The target is a GntR family transcriptional regulator from Gemmiger formicilis.

Target sequence: MRGIGTVINRDVVNLARRMDQKFEFTQMIRARGMQPNSDDLRVSRHTADADAAQALNISLDTPVYYICRRVLADNTPVLFSTDIVPCSLFGTTRTDGIDFTRPIFNILDEACGIQVSSTITHLRAAMGDPAVRHALALQHDQALLELSETCYSRLCRPVLRCRTFYTDFF

Starting minibinder: MKKRYYVVLRDADGNAVILSDDDEDKLLSSIPIDLDSGEYEVLARNLKSFAEVLEFLKKHGIPISKFIQ

Here is the predicted structure of the unmutated complex.
């Protein structure tokens, strides 16, 4: 099935620091003369939901970390993200010492030894569930942009699933 | 710091799919997508930031412009 472009992308070991698209959004906020900020960082441990299990090729019983946060422009929430990563990638490393405010690609590299290489992102209009709408302080039935991203390691294995909701600020 | 490179595709349902990699020459090779299958149309190549991707999508009226503006 997925022969998985694995054979061709063998050169990822030369990768250095990575910026994820969330960093680019903070720069877009600054470009509009506003101050980006993030808050509501939450790290929790659950079994994978159906979307994460399929995207990461893991079973529904697999433990994963959910890493959620908001990004704000001045004081208005404009982005809500959830990063989902299998707990097994951390091995026996204690996560209570990890600074999850840092870019997730850097955390995977430094704590797990995993360099993200390729990503695939699907875009759709979505309303978001009540938790997302509450986190974004939405007062009406406005639609959001939903980005569903799967990130692959240099060994061409899926290692990170991201779901991000953007308001019309962007 | 390494930059990321982006390709914009359109899937069979007309929705945007964005690929990225930090190696421009290997952008399409590490992701399980078969561009020869006819399921995807390449709309843009050699984009160098997500901001460029968004600008491309807005300029060409691809679905997200209704919800970003």
């Amino acid at each position: 099935m997925r022969g998985i472009g694995t054979v061709i992308n063998r050169d990822v070991v030369n990768l250095a620091r990575r910026m994820d698209q969330k960093f680019e959004f903070t720069q877009m906020i600054r470009a509009r003369g506003m101050q980006p900020n993030s808050d509501d960082l939450r790290v929790s441990r659950h079994t994978a939901d159906a979307d994460a299990a399929q995207a990461l090729n893991i079973s529904l019983d697999t433990p994963v970390y959910y890493i959620c946060r908001r990004v704000l422009a001045d004081n208005t929430p404009v982005l809500f993200s959830t990063d989902i990563v299998p707990c097994s990638l951390f091995g026996t490393t204690r996560t209570d010492g990890i600074d999850f405010t840092r870019p997730i690609f850097n955390i995977l590299d430094e704590a797990c030894g995993i360099q993200v290489s390729s990503t695939i992102t699907h875009l759709r209009a979505a309303m978001g569930d009540p938790a997302v709408r509450h986190a974004l302080a939405l007062q009406h039935d406005q639609a959001l942009l939903e980005l569903s991203e799967t990130c692959y390691s240099r060994l061409c294995r899926p290692v990170l699933r991201c779901r991000t909701f953007y308001t019309d600020f962007f | 710091m390494k930059k990321r490179y982006y390709v914009v595709l359109r899937d069979a349902d007309g929705n945007a799919v964005i690929l990225s990699d930090d190696d421009e020459d290997k952008l399409l090779s590490s992701i399980p997508i078969d561009l020869d299958s006819g399921e995807y149309e390449v709309l843009a190549r050699n984009l160098k930031s997500f901001a460029e991707v968004l600008e491309f999508l807005k300029k060409h009226g691809i679905p997200i412009s209704k919800f970003i503006q």

All structures and binding outcomes here are computational estimates, and none has been measured.

Let's talk about Ser30Asp, in the binder's first helix, where the serine hydrogen-bonds to target Ser118. It leaves predicted binding about the same. The aspartate only grazes target Ser118 and Cys156, so that bond seems dispensable. The starting design remains the current lead.

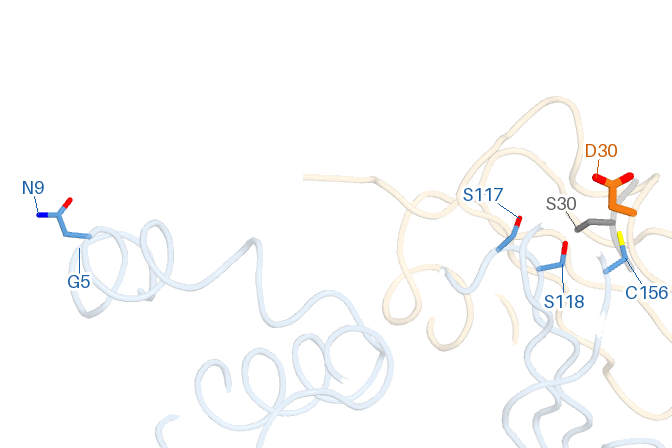
Ser30Asp, with the old side chain in gray, the new one in orange and target residues, including Ser117, Ser118 and Cys156, in blue. In every panel, a dashed line is a polar contact in that particular model; only those that persist from model to model count as bonds in the text.

Phe50Arg/Ile68Phe changes a second-helix residue lying against target Gln21, Phe25 and Leu147, and a tail residue touching target Phe170. With this pair, the modelled interaction is undermined. Arg50 rests only on target Glu24, and Phe68 finds no lasting partner. Putting a charge beside a largely hydrophobic patch is a plausible cause, though it isn't tested alone.

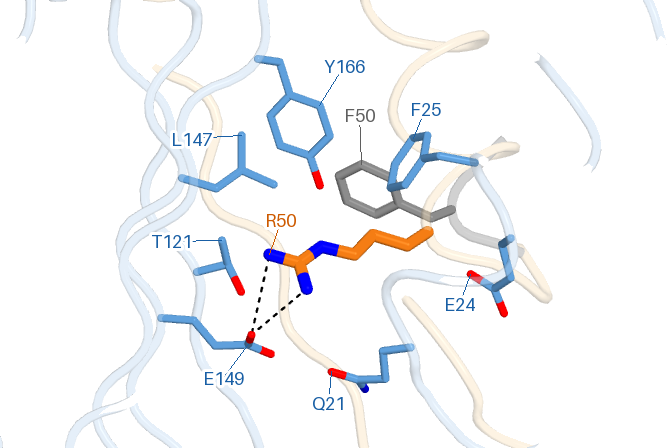
Phe50Arg with target Gln21, Glu24, Phe25 and Leu147.

Binder Lys2 just brushes target Asn14 and Arg17. Introduce Lys2Gln and you get no real shift in predicted binding. The glutamine is equally loose, skimming target Ala16, Arg18 and Arg154, and is not kept.

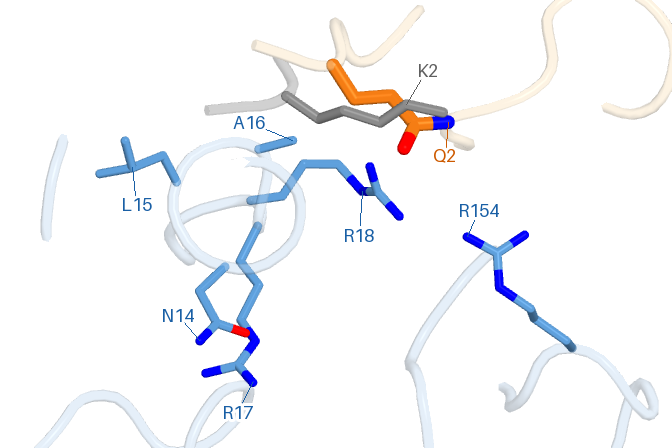
Lys2Gln near target Asn14, Ala16, Arg17, Arg18 and Arg154.

Now take Asp21Ser/Ile68Phe. Asp21, on the binder's second strand, hydrogen-bonds to target Ser117 and Ser118, while Ile68 touches target Phe170. The pair helps predicted binding and becomes the current lead. The binder shifts position, Ser21 keeps the bond to target Ser118, and Phe68 settles against target Phe25, Met28 and Leu145. That greasy surface should suit an aromatic ring, but Phe68 missed it when paired with Arg50, and either substitution could be responsible here.

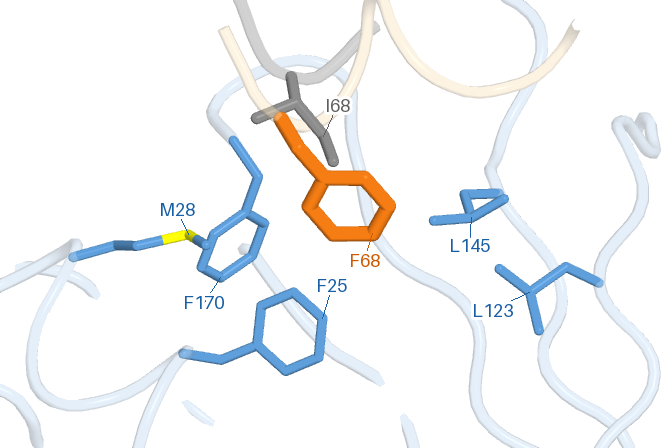
Ile68Phe with target Phe25, Met28, Leu145 and Phe170, the old binder superimposed on the new pose.

Asn15Leu/Asp22Gln alters both ends of that strand. Asn15 lies on target Arg124, while Asp22 hydrogen-bonds to target Ser117 and forms a salt bridge with target Arg154. Due to these substitutions, the computed interaction is severely undermined. Leu15 has no stable contact, and Gln22 retains only the backbone bond to target Ser117. A neutral amide cannot replace a charge pair, which probably explains part of the drop.

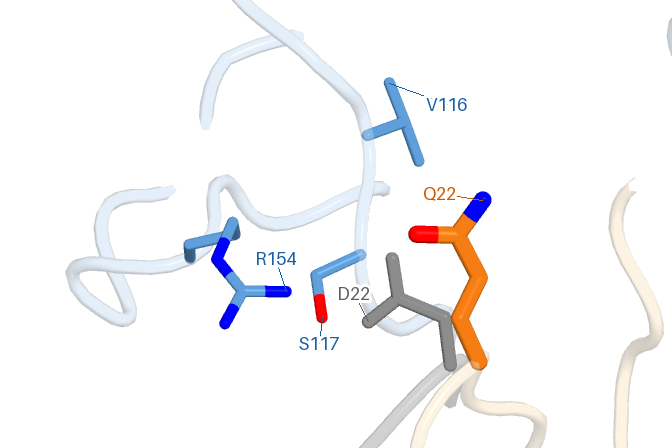
Asp22Gln with target Val116, Ser117 and Arg154.

In the current lead, Lys2 has no regular partner on the target. Introduce Lys2Glu and predicted binding stays about level. The glutamate finds no partner either, which may be why reversing the charge matters so little. The lead is unchanged.

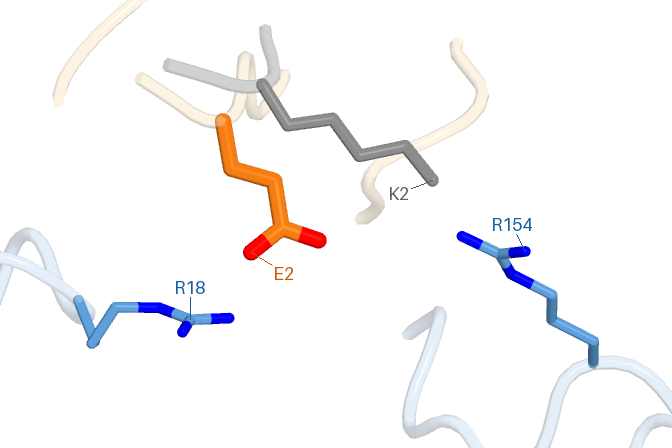
Lys2Glu near target Arg18 and Arg154.

Consider Lys2Glu/Lys3Glu/Ile31Leu/Ser65Pro. Of these loop residues, only Ile31 engages the target, at Ser118, Ile120 and Tyr152. The set helps predicted binding, and all four carry forward. Leu31 keeps the same neighbours and Pro65 reaches target Leu145. Binder Lys26 also gains contacts with target Ser117 and Cys156, and binder Pro32 with target Ile120. Proline may steady the tail against a nonpolar surface, but its share can't be separated out.

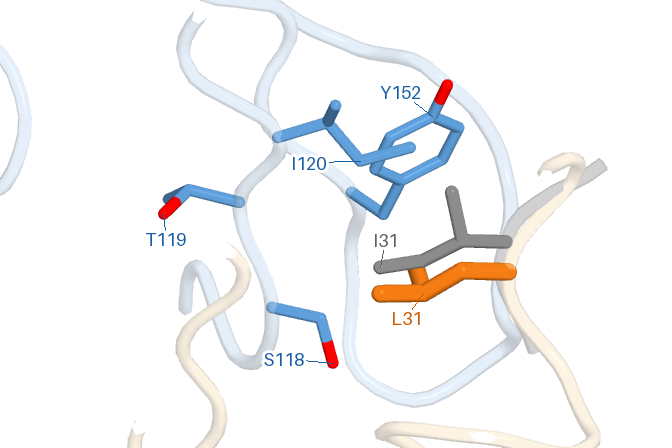
Ile31Leu with target Ser118, Thr119, Ile120 and Tyr152.

In Met1Ile/Ile18Met/Lys66Asn/Phe67Gln, the residues with steady contacts are Ile18, which pairs with the backbone of target Thr121 and leans on target Leu123, and Lys66, which touches target Asp168. The modelled interaction is essentially undisturbed. Met18 preserves the pairing, Asn66 lets go, and binder Glu2 gains a salt bridge to target Arg18. Gains and losses may cancel, and the lead stands.

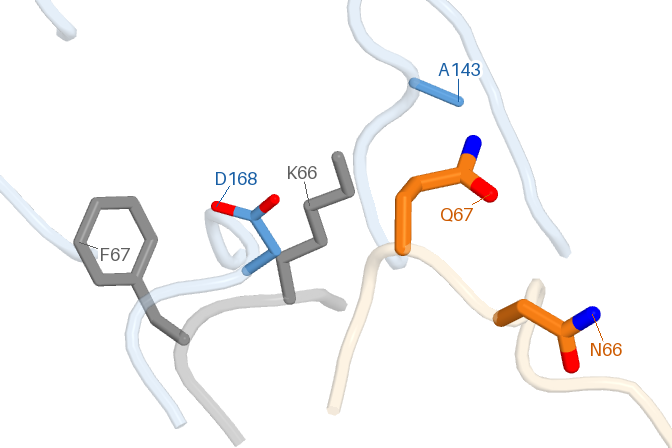
Phe67Gln and Lys66Asn with target Ala143 and Asp168, the old binder overlaid on the new pose.

Leu19Phe/Ser49Thr/Phe68Ile/Gln69Glu replaces Leu19, which sits on target Ile120, Phe68, which sits on target Phe25 and Met28, and two unengaged residues. What you get is a steep decline in predicted binding. Phe19 still meets target Ile120, but Ile68 loses the hydrophobic patch. This fits a need for the ring's reach at position 68, although extra bulk at 19 could also contribute.

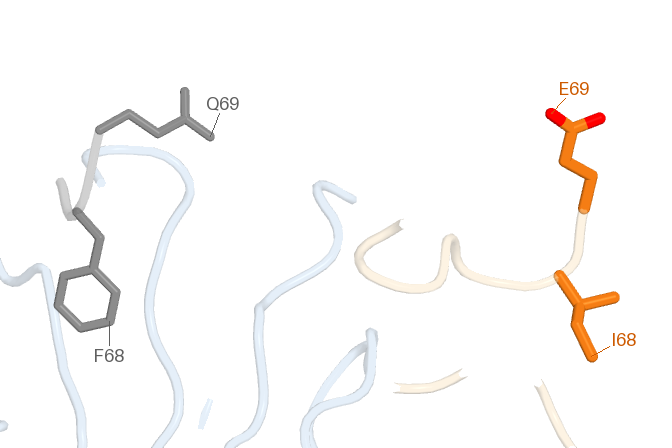
Phe68Ile and Gln69Glu, the old binder overlaid on the new pose, with no target residue near enough to draw.

Let's talk about Val17Ala/Ser30Asp/Pro65Gln/Lys66Tyr. The original residues touch target His122, Cys156 (faintly), Leu145 and Asp168, respectively. This variant hurts predicted binding. Ala17 still contacts target His122 and Asp30 rests on target Cys156, but Gln65 and Tyr66 both disengage. Since Ser30Asp was neutral earlier, the loosened tail or the smaller side chain at 17 is a likelier cause.

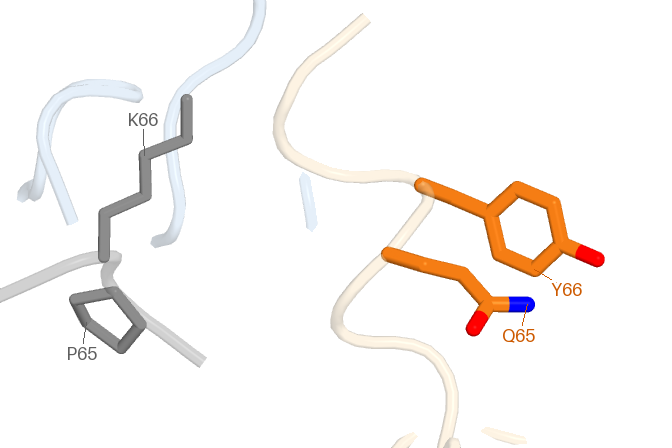
Lys66Tyr and Pro65Gln, the old binder overlaid on the new pose, with no target residue in drawing range.

Ala16Ile/Ser20Thr/Asp22Tyr/Lys66Tyr changes residues whose backbones pair with target Leu123, Thr119 and Ser117, plus the lysine beside target Asp168. Due to these changes, the computed interaction is weakened. The binder moves but keeps those backbone bonds, and Tyr66 meets target Ala143. Thr20 lacks serine's side-chain bond to target Thr119, while Tyr22 trades the salt bridge to target Arg154 for contacts including target Arg18, Phe105 and Val116. The added packing apparently doesn't repay the lost polar interactions.

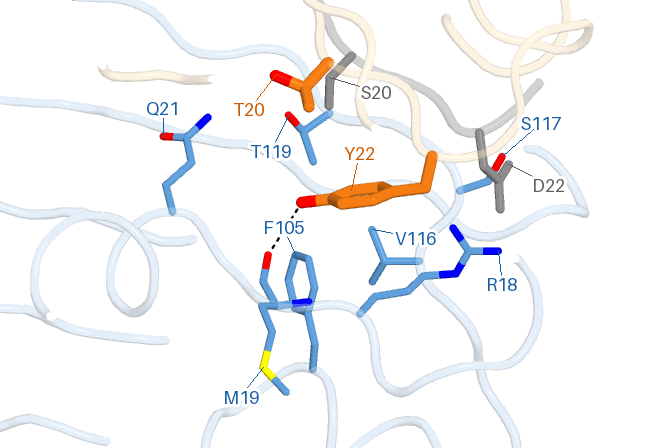
Asp22Tyr and Ser20Thr with target Arg18, Phe105, Val116, Ser117 and Thr119.

In Asn15Gln/Ala16Tyr/Ser49Asn/Phe67Gln, the two strand residues start against target Arg124 and Leu123, and the others have no firm contact. Introduce the set and predicted binding declines. Gln15 only skims the target, Tyr16 keeps its backbone bond but stops packing against target Leu123, and binder Lys26 loses target Ser117 and Cys156. Larger side chains may fit this end of the strand poorly.

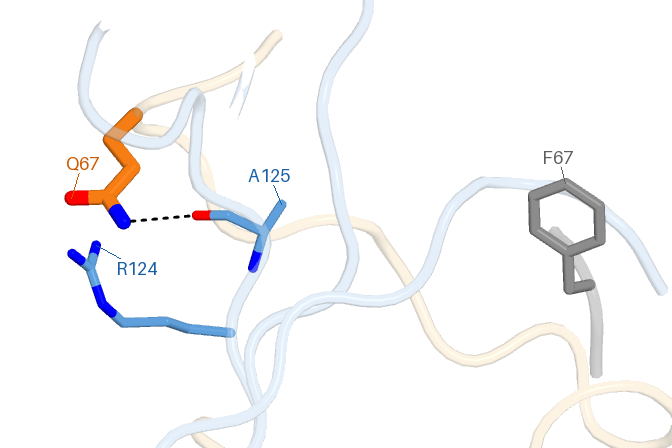
Phe67Gln with target Arg124 and Ala125, the old binder superimposed on the new pose.

Next is Lys26Asn/Phe67Asp. From the first helix, Lys26 hydrogen-bonds to target Ser117 and the backbone of target Arg154 and lies along target Cys156, while Phe67 has no consistent contact. The pair hurts predicted binding. The binder repositions, and neither new residue engages. Asparagine is probably too short to stand in for lysine, though the new charge at 67 may matter too.

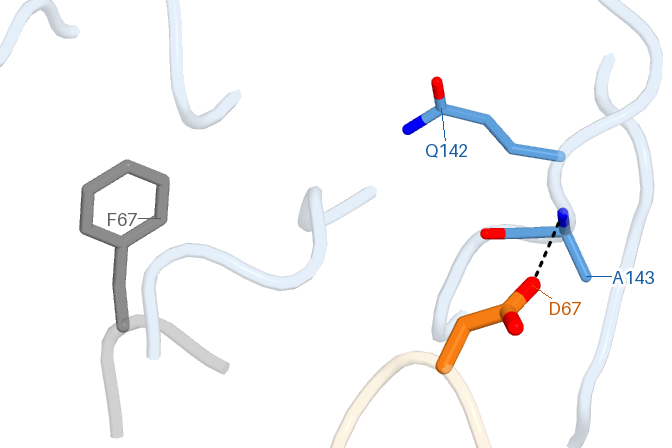
Phe67Asp with target Gln142 and Ala143, the old binder superimposed on the new pose.

Ile18Gln puts a polar side chain where isoleucine leans on target Leu123. The modelled interaction is largely undisturbed, and the lead keeps Ile18. Glutamine preserves the backbone pairing with target Thr121 and adds a hydrogen bond to target Gln21. Together with new contacts at the binder's N-terminus, that may offset the hydrogen bonds binder Lys26 loses.

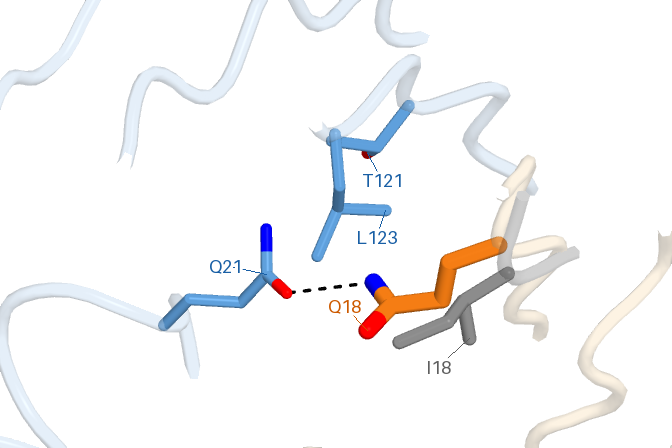
Ile18Gln with target Gln21, Thr121 and Leu123.

Binder Ser30 now only grazes target Cys156. Introduce Ser30Gln and you get no clear shift in predicted binding, so serine stays. Glutamine makes fuller contact with that cysteine, but as with aspartate, this position seems to count for little.

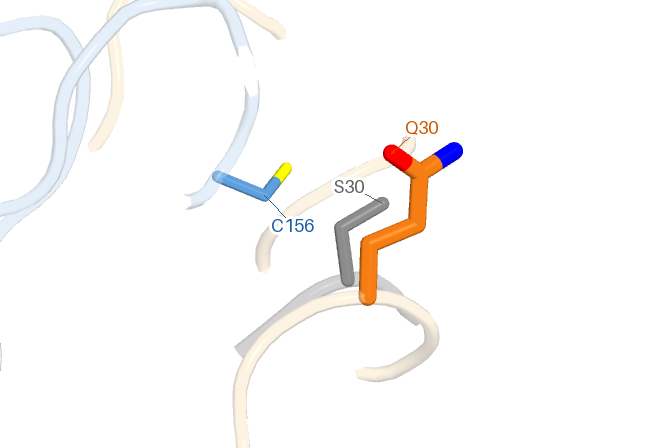
Ser30Gln beside target Cys156.

Let's look at Ser21Met, where the serine both hydrogen-bonds to and nestles against target Ser118. It hurts predicted binding. Methionine keeps the packing but loses the bond, and binder Lys26 comes away from target Ser117 and Cys156. As a lone substitution, this is good evidence that the site prefers a small hydrogen-bonding side chain.

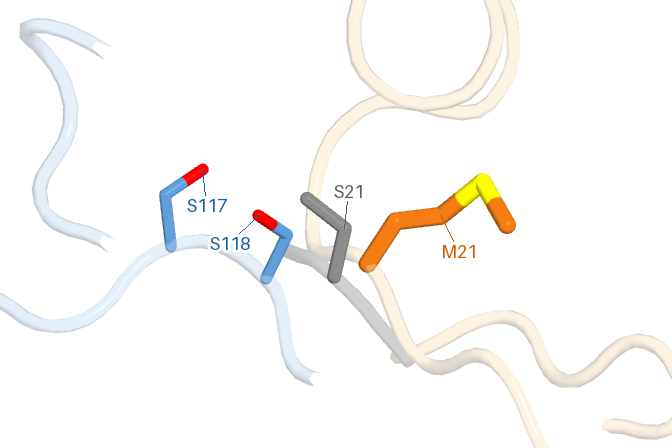
Ser21Met with target Ser117 and Ser118.

Phe56Val shrinks a second-helix residue that has no sustained contact with the target. Due to this substitution, the computed interaction is reinforced, and the variant becomes the current lead. Val56 doesn't engage the target either, so its own contacts can't explain the gain. Elsewhere, binder Arg4 bonds to the backbone of target Arg17, binder Phe50 moves onto target Met19, and binder Pro63 meets target Leu145. Repacking within the binder may be responsible.

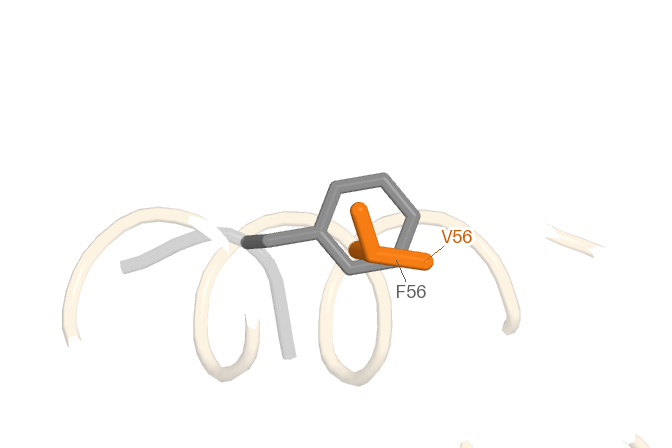
Phe56Val, with no target residue close enough to show.

Glu2Asp/Ile18Thr/Ser21Glu/Ile64Leu spans the interface. Glu2 now forms salt bridges with target Arg17 and Arg154, Ile18 touches target Met19, Ser21 bonds to target Ser118, and Ile64 brushes target Leu145. Introduce all four and predicted binding falls sharply. Asp2 loses both bridges and sits near the like charge of target Asp20, Thr18 keeps only its backbone bond, and Glu21 loses the hydrogen bond, much as methionine did. Leu64 stays marginal, so the other three probably share the blame.

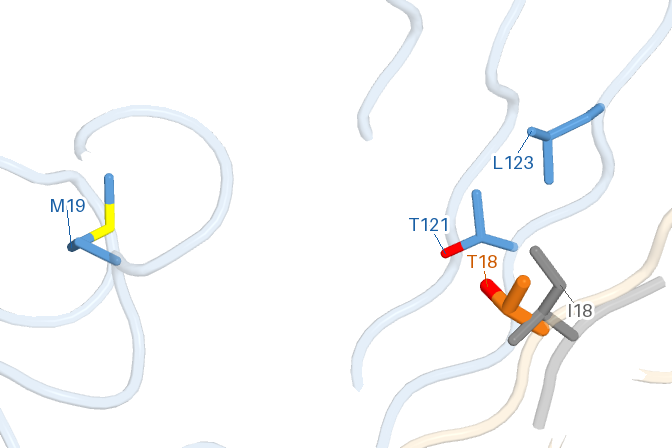
Ile18Thr with target Met19, Thr121 and Leu123.

The best design overall is Lys2Glu/Lys3Glu/Asp21Ser/Ile31Leu/Phe56Val/Ser65Pro/Ile68Phe. It is predicted to bind far better than the start, with a confidently modelled interface.

Final sequence: MEERYYVVLRDADGNAVILSSDDEDKLLSSLPIDLDSGEYEVLARNLKSFAEVLEVLKKHGIPIPKFFQ

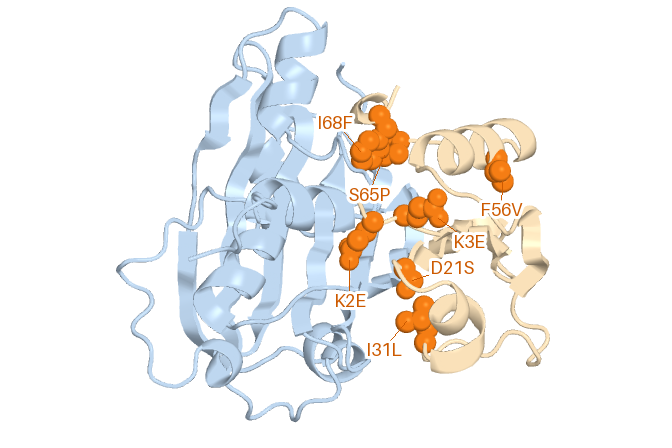
The final complex, with the target in pale blue, the binder in pale orange and side chains that differ from the start as orange spheres.

The predictions favor a binder whose residues 16 to 22 pair, backbone to backbone, with the target strand from Ser117 to Leu123. Along that stretch they favor a small Ala16, nonpolar Val17 and Leu19, and serines at 20 and 21 that bond to target Thr119 and Ser118. An acidic Asp22 and a long, basic Lys26 hold target Ser117 and Arg154, with Glu2 adding salt bridges in the final model.

The favored hydrophobic contacts come from binder Leu31 and Pro32 on target Ile120 and Tyr152, and from binder Phe50 on target Met19. In the tail, Pro65, Phe67 and Phe68 together cover the patch around target Phe25, Met28, Leu145 and Tyr166. Binder position 30 is tolerant, 18 accepts glutamine, and valine is preferred to phenylalanine at 56 despite making no lasting contact.

The clearest thing to avoid is a long side chain at binder position 21. Variants with several substitutions also argue against losing the charge at 22, shortening Lys26, enlarging Ala16, putting arginine at 50, or stripping the tail of its proline or the ring at 68.